# Minibinder design review: the ferric nitrobindin-like protein of Corynebacterium diphtheriae

Target, the ferric nitrobindin-like protein: MPSKQVGWWTMSEHTNDEVQPTALSGNDAVNRAAEQWKESAHRNIPGLGDLPIPDDTANLREGPNLHDGLLALLPLVGVWRGTGHADTAEEGQYAFGQQITFAHDGENYLTYESRIWKLDDEGNSTDLDYRESGFWRISLKDEIEVVLTHSTGVAEIFYGEPMNERAWQIESASTMVTAQGPATLGPGKRLYGLMPNNNLGWVDERMVDGEMRPRMSAELSRVIG

Starting minibinder, 63 residues: ESPPEREFIEFLKLFMKFFFPDMSDEDAERLVKKLMKETGSSAENLSAFPAFFRALLKAKRDS

Folding the sequences together gives this model.
Amino acid sequence: MPSKQVGWWTMSEHTNDEVQPTALSGNDAVNRAAEQWKESAHRNIPGLGDLPIPDDTANLREGPNLHDGLLALLPLVGVWRGTGHADTAEEGQYAFGQQITFAHDGENYLTYESRIWKLDDEGNSTDLDYRESGFWRISLKDEIEVVLTHSTGVAEIFYGEPMNERAWQIESASTMVTAQGPATLGPGKRLYGLMPNNNLGWVDERMVDGEMRPRMSAELSRVIG
Amino acid sequence: ESPPEREFIEFLKLFMKFFFPDMSDEDAERLVKKLMKETGSSAENLSAFPAFFRALLKAKRDS
Repeated sequence: MPSKQVGWWTMSEHTNDEVQPTALSGNDAVNRAAEQWKESAHRNIPGLGDLPIPDDTANLREGPNLHDGLLALLPLVGVWRGTGHADTAEEGQYAFGQQITFAHDGENYLTYESRIWKLDDEGNSTDLDYRESGFWRISLKDEIEVVLTHSTGVAEIFYGEPMNERAWQIESASTMVTAQGPATLGPGKRLYGLMPNNNLGWVDERMVDGEMRPRMSAELSRVIG
Repeated sequence: ESPPEREFIEFLKLFMKFFFPDMSDEDAERLVKKLMKETGSSAENLSAFPAFFRALLKAKRDS
């Protein structure tokens, strides 16, 4: 007698639809995994490939030439990393690590991005990623415009000017927050400058209760550019 | 003072005038030199510059 309790368990091996593993040998499985790894190694965000839009670069020696209209901002181009200190209404005083990227794609604007992470009393990175992202523009009369957003729900427009060949000051024209954004971030101003050691220093001062008060400052060394 | 030191002082005065926009040029230079002396900052000793920067921010907060 064929012993086939087929009704309730011969089908149990088929719990779902499946990839066809029986079509793969051991070498084929290894080769397929290597190809999938190779395909996914692109940082999870694909490059622009053959599109007529070049990738951004923060390295003036690579990629398209910097647009001639941006020459007054040229010293900012790069990837910068270092540490700073903050004193904010919402979180009080803390130390932070930061990376700033000023990049371009050959068009008449710089891309700007900043990431900030908190440091503990021993200098170890803890967590909390605060981000800014936007664009810096400049006219032939050295009139700077910055538009940027914060990951906390802030949108800002700044106007400014180069103070010299190594320093740039901007002041907010508009600081707006989303309904769930920080209620306490006022309008402000920033100064960015290359220090004599060629590190990038910057400061942020914000209006708090009718007074301009220091909020954030950092010193960053160039890691690319 | 040497040309590199003058350049360094003029750079630091930008930060003085950023935080104290009504400060005279003479008072800005006096404060820069005071903070340089207190922190050991100079064109020849840039490693003391973070201490200068923190002293400047503290002076602004206390004003």

The site lies mainly on the target's β-strands. Target residues L191, M195, V203 and P214 offer a nonpolar surface, with the loop residues P196 and N197 at one end. The acidic side chains of D87 and E205 also belong to the site.

The starting binder meets this surface with helices 1 and 3. Helix 1 presents F8, F11, L14, F15, F18 and F19, while helix 3 presents L46, F49, F53, L57, K60 and R61. All structures and binding effects described here, however plausible, are computed rather than measured. Each design is made from and compared with the current lead, meaning the best-ranked sequence up to that point, which at first is the starting binder.

## 1. F53Y

Binder F53, on helix 3, rests against target V203. The mutation to tyrosine keeps the ring and adds a hydroxyl at its tip.

This design is predicted to bind worse, so F53 stays. The tyrosine still touches target V203 and also reaches S217, but no hydrogen bond to the serine appears. A likely explanation is that the hydroxyl adds bulk and gives up contact with water without finding a polar partner. An extra contact is not necessarily a useful one.

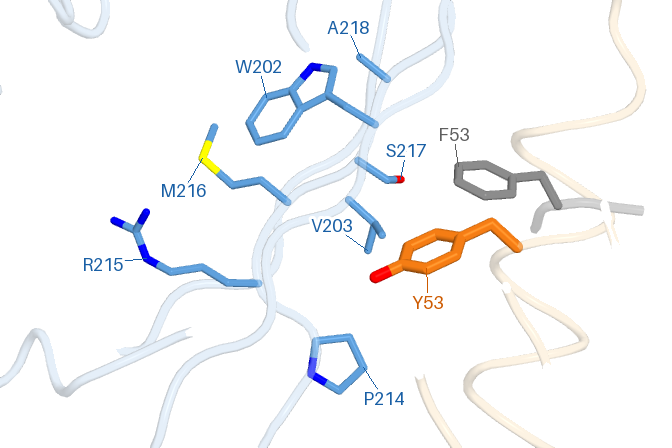
F53Y near target V203, P214 and S217, with the old side chain in gray, the new one in orange and target residues in blue. Only one of the repeated predictions is pictured each time, with dashes for its possible hydrogen bonds; the text counts only contacts that most of the models share.

## 2. D62E

Binder D62 sits near the end of helix 3 and has no consistent contact with the target. Glutamate extends the side chain by a methylene and keeps its negative charge.

Computed binding is essentially unchanged, and the mutation is not carried forward. E62 finds no steady partner either, which probably explains the neutral result. Elsewhere, binder F11 loses its contact with target P196 at no evident cost.

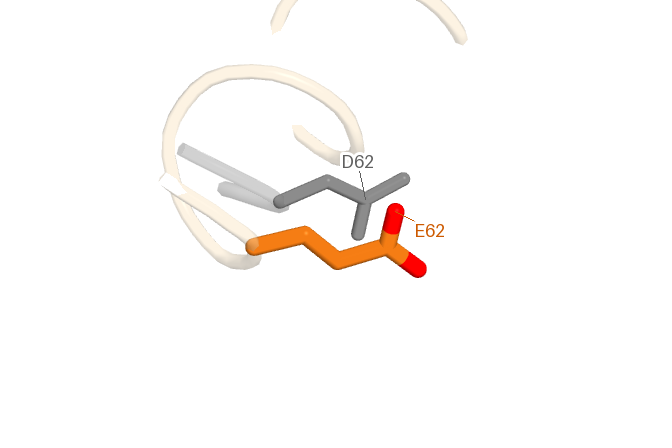
D62E on the binder, with no target residue near enough to be shown.

## 3. R61Y

Binder R61, on helix 3, lies against target D87 and P214 and forms a salt bridge with D87. Tyrosine replaces this flexible, positive side chain with a neutral aromatic one.

The design ranks worse, and the current lead keeps R61. The variant has no reliable modelled placement, so its contacts cannot be described. Tyrosine cannot supply the charge that pairs with target D87, which makes loss of the salt bridge a reasonable suspect.

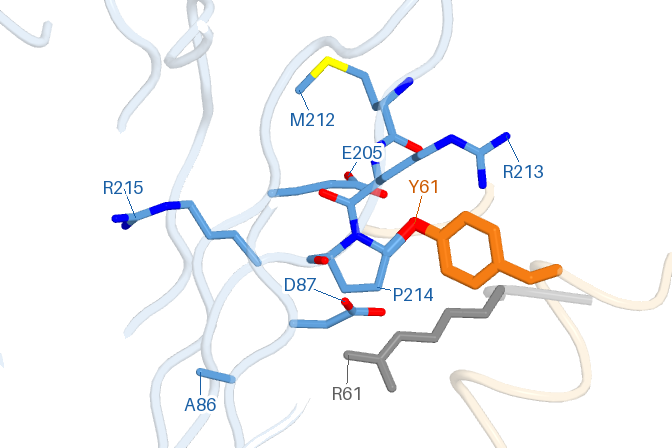
R61Y beside target D87, E205, R213 and P214.

## 4. F15M

On helix 1, binder F15 covers target L191 and V203. Methionine is also nonpolar, but narrower and more flexible than the ring it replaces.

The calculation has no clear preference, and F15 is retained. M15 touches target V203 but not L191. Binder F11 also loses its contacts with target L194 and P196, and binder R61 no longer touches target P214, while binder E7 gains a salt bridge to target R166. These changes may offset one another, though their separate contributions are unknown.

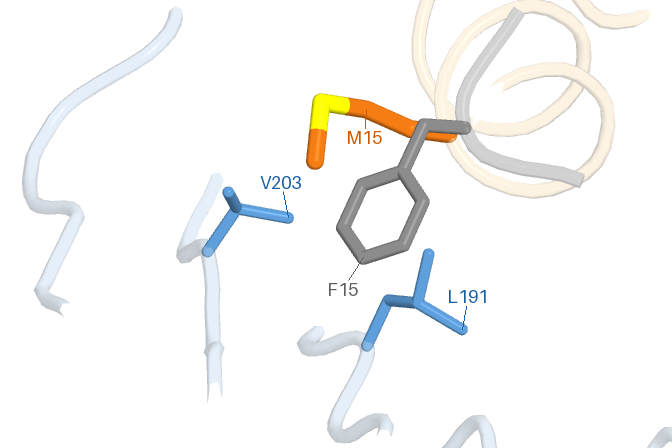
F15M next to target L191 and V203.

## 5. F18E

Binder F18, on helix 1, lies among target Q169, K189, R190, L191, V203 and E205, and makes a backbone hydrogen bond with K189. The mutation exchanges its ring for a negatively charged side chain.

Computed binding goes down sharply, and the design is set aside. Its bound arrangement is too uncertain to interpret. The target's K189 and R190 might seem good partners for an acid, but the original ring also covers nonpolar L191 and V203. Glutamate probably sacrifices that packing, and it may be repelled by target E205 as well.

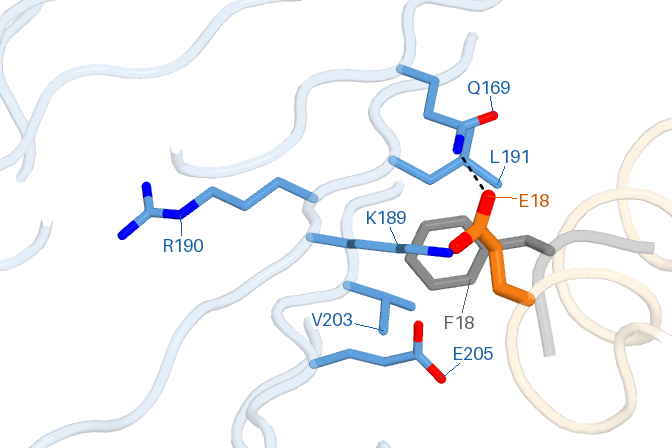
F18E among target Q169, K189, R190, L191, V203 and E205.

## 6. F19W

The next residue on helix 1, binder F19, touches target V203, E205 and P214. Tryptophan preserves the aromatic character with a larger, fused ring system.

The variant is a far poorer predicted binder, so the current lead stands. No dependable model of the complex emerges. One plausible reading is that the space between target V203, E205 and P214 is limited, and that an indole cannot fit without displacing the helix.

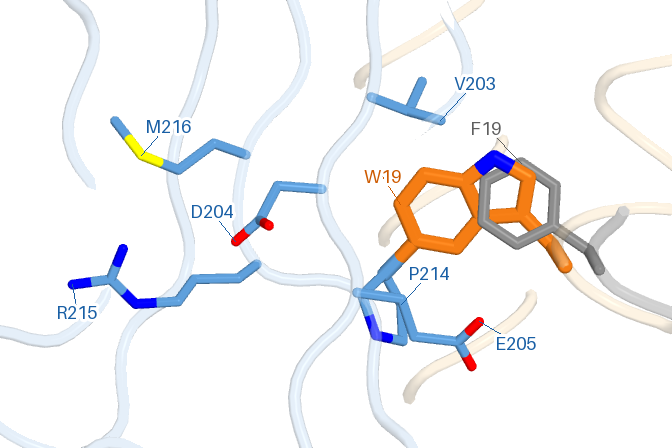
F19W alongside target V203, E205, P214 and their neighbors.

## 7. F18N

Asparagine, which is small, polar and uncharged, replaces binder F18. The ring it removes contacts target Q169, the stretch from K189 to L191, V203 and E205.

The calculation strongly disfavors this design, and F18 remains. Here too, the binder cannot be placed with confidence. Since a neutral amide and an acid both bring large predicted losses, charge repulsion alone is unlikely to be the explanation. What the two mutations share is the loss of a broad hydrophobic face against the target's strands.

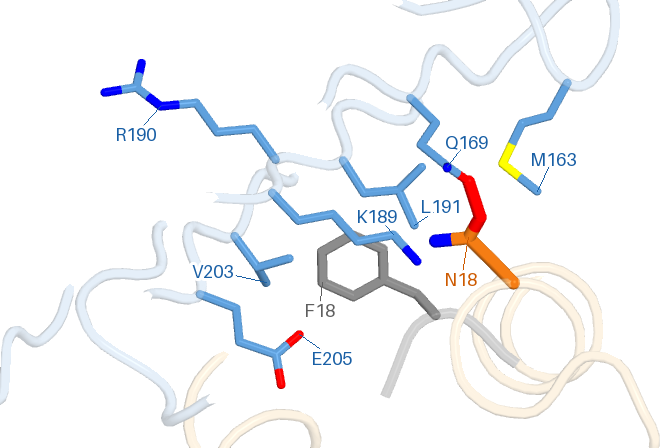
F18N surrounded by target M163, Q169, K189, L191, V203 and E205.

## 8. R54K

Binder R54, on helix 3, only grazes target H85. Lysine keeps the positive charge but ends in an amine instead of a flat guanidinium group.

The design ranks about level with the current lead and is not adopted. K54 makes no persistent contact with the target. The arginine's contact is marginal in this background, so there is probably little to lose.

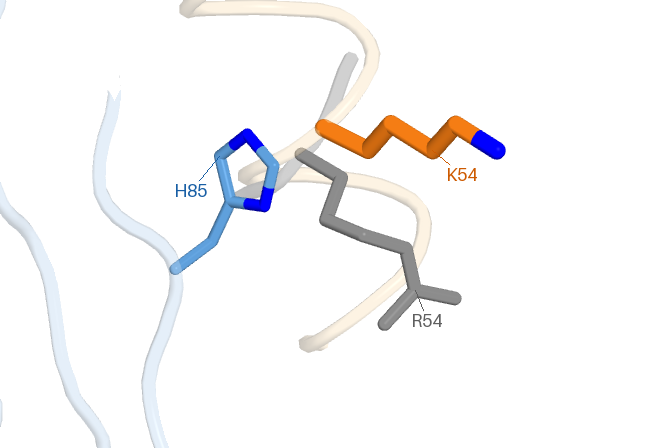
R54K near target H85.

## 9. F19L

This mutation puts leucine at binder position 19, where phenylalanine meets target V203, E205 and P214. The side chain becomes smaller and branched while staying hydrophobic.

Predicted binding holds roughly steady, and the current lead keeps F19. Of the original partners, L19 retains only target E205. On helix 3, binder K60 gains a hydrogen bond to the backbone of target M212, and binder R61 gains a backbone hydrogen bond with target R213. These may compensate for the reduced packing. Taken with F19W, the result suggests that the position accepts a smaller nonpolar residue more readily than a larger one.

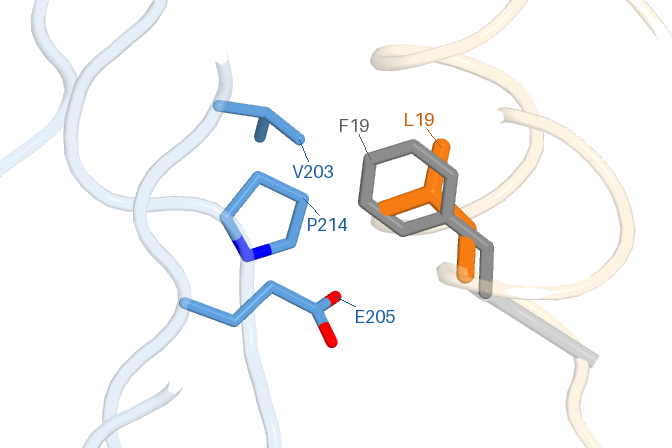
F19L with target V203, E205 and P214.

## 10. F8L

Binder F8, early in helix 1, leans on P196 in the target's loop. Leucine replaces the ring with a more compact aliphatic group.

This design is predicted to bind far better and becomes the current lead. L8 still touches target P196, and over on helix 3, binder R54 now settles against target H85. These contacts do not by themselves explain so large a gain. Perhaps the smaller side chain lets the helices sit more comfortably against each other or against the target.

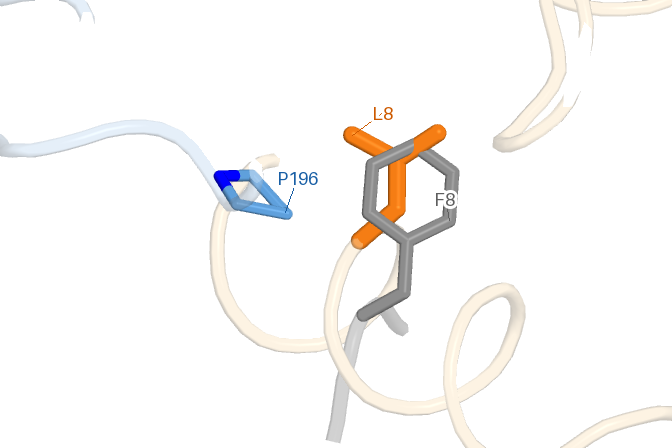
F8L beside target P196.

## 11. L57M

In the current lead, which carries F8L, binder L57 on helix 3 contacts target P214 and S217. Methionine has a similar volume but is longer and unbranched.

Computed binding goes up, and the F8L/L57M design takes over as the current lead. M57 keeps both partners and adds target R215 and M216. Its reach and flexibility probably allow it to lie along this stretch of strand, covering surface that the branched leucine misses.

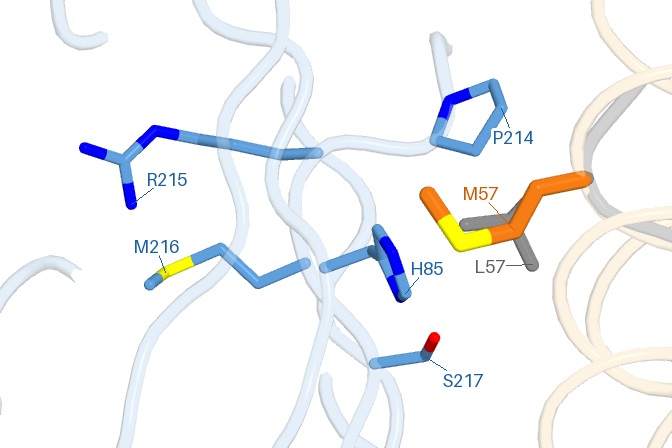
L57M near target H85 and the strand from P214 to S217.

## 12. F19N

Binder F19 still rests on target V203, E205 and P214 in the current lead. The mutation substitutes asparagine, whose shape resembles leucine's but which ends in a polar amide.

The design ranks far worse and is dropped. Its modelled position is too uncertain to show new contacts. Although F19L is tested in an earlier background, the contrast suggests that polarity matters more here than the loss of the ring. An amide is costly to remove from water, and the target's valine and proline side chains offer it no hydrogen bonds in return.

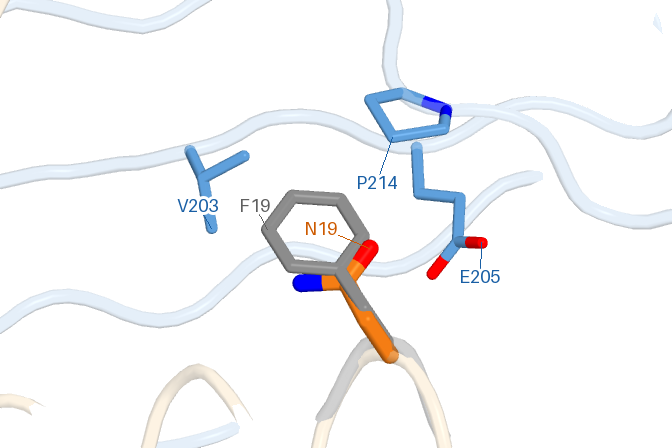
F19N next to target V203, E205 and P214.

## 13. M57F

Binder M57 runs along target P214, R215, M216 and S217. Phenylalanine puts a rigid, bulkier ring in place of the flexible chain.

The two designs are about equal as predicted binders, so M57 is kept. F57 touches the same target residues, and binder F53 makes fuller contact with target V203. The position appears to reward a nonpolar side chain long enough to span this strand, with no particular need for methionine's sulfur.

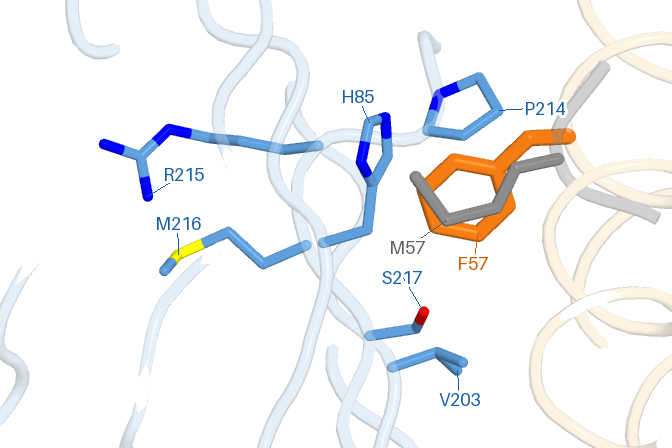
M57F with target H85, V203 and P214 through S217.

## 14. F53L

In the current lead, binder F53 makes only glancing contact with target V203 and S217. Leucine reduces the bulk at this helix 3 position and keeps it nonpolar.

The mutation is favored by the calculation, making F8L/F53L/L57M the current lead. L53 sits against target V203, and binder F49, a helical turn away, gains contacts with target G201 and E219. Binder M57 loses its contact with target R215. The compact leucine may let this part of the helix seat more closely, an interpretation that also fits the poorer prediction for the larger tyrosine.

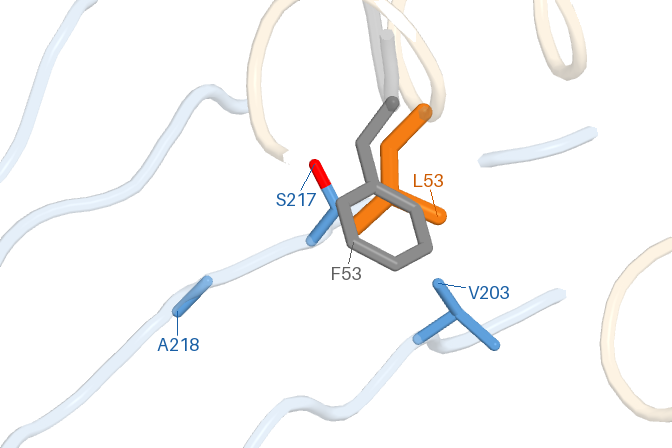
F53L beside target V203, S217 and A218.

## 15. L46S

Binder L46, toward the start of helix 3, touches target M195 and N197 in the current lead. Serine shortens the side chain and makes it polar.

The variant is predicted to bind worse, and L46 stays. S46 keeps the contact with target N197 but loses M195, so reduced hydrophobic packing is the likeliest cause. Binder R61 also comes close to target R213, and repulsion between these positive charges may contribute.

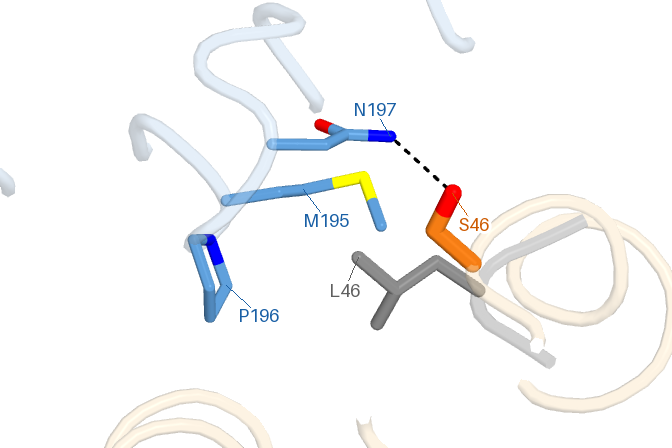
L46S near target M195, P196 and N197.

## The best design and what the target favors

The best design overall is design 14, F8L/F53L/L57M: ESPPERELIEFLKLFMKFFFPDMSDEDAERLVKKLMKETGSSAENLSAFPAFLRALMKAKRDS

It ranks far better than the starting binder, and its interface is predicted with confidence.

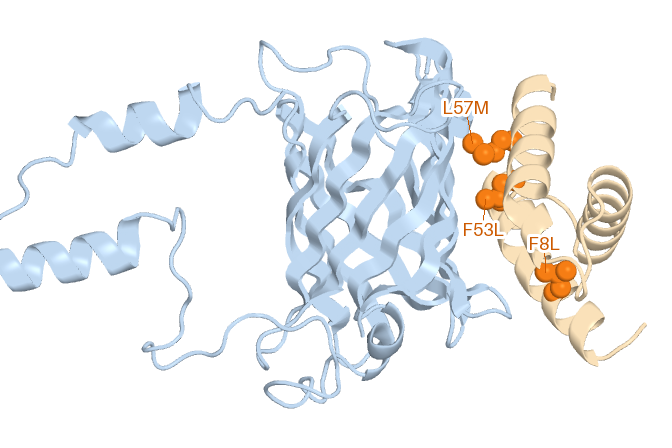
The final complex, with the target in pale blue, the binder in pale orange and the side chains changed by F8L/F53L/L57M as orange spheres.

The predictions favor a hydrophobic binder face whose side chains are sized to the target's surface. On helix 1, F18 appears to be an anchor over target K189, L191 and V203, and both polar replacements are strongly disfavored. Binder position 19 suits a nonpolar residue of moderate size, either phenylalanine or leucine, and position 15 accepts phenylalanine or methionine. Beside target P196, leucine is much preferred to phenylalanine at binder position 8. Binder F11 spans target G193 to P196, and binder F49 on helix 3 covers target M195, although neither is tested by mutation.

On helix 3, computed binding is best with leucine at 46 against target M195, a compact leucine at 53 against target V203, and a longer methionine or phenylalanine at 57 along target P214 to S217. Binder K60 and R61 form salt bridges with target E205 and D87, respectively. The predictions support keeping R61, while K60 is untested. Charge-preserving mutations at binder positions 54 and 62 make little difference in the starting background.

The calculations argue against polar side chains at binder positions 18, 19 and 46, and against trading the charge at 61 for tyrosine. They also disfavor added bulk in the form of tryptophan at 19 or tyrosine at 53. On this surface, they favor a nonpolar side chain that fits over one that is simply larger.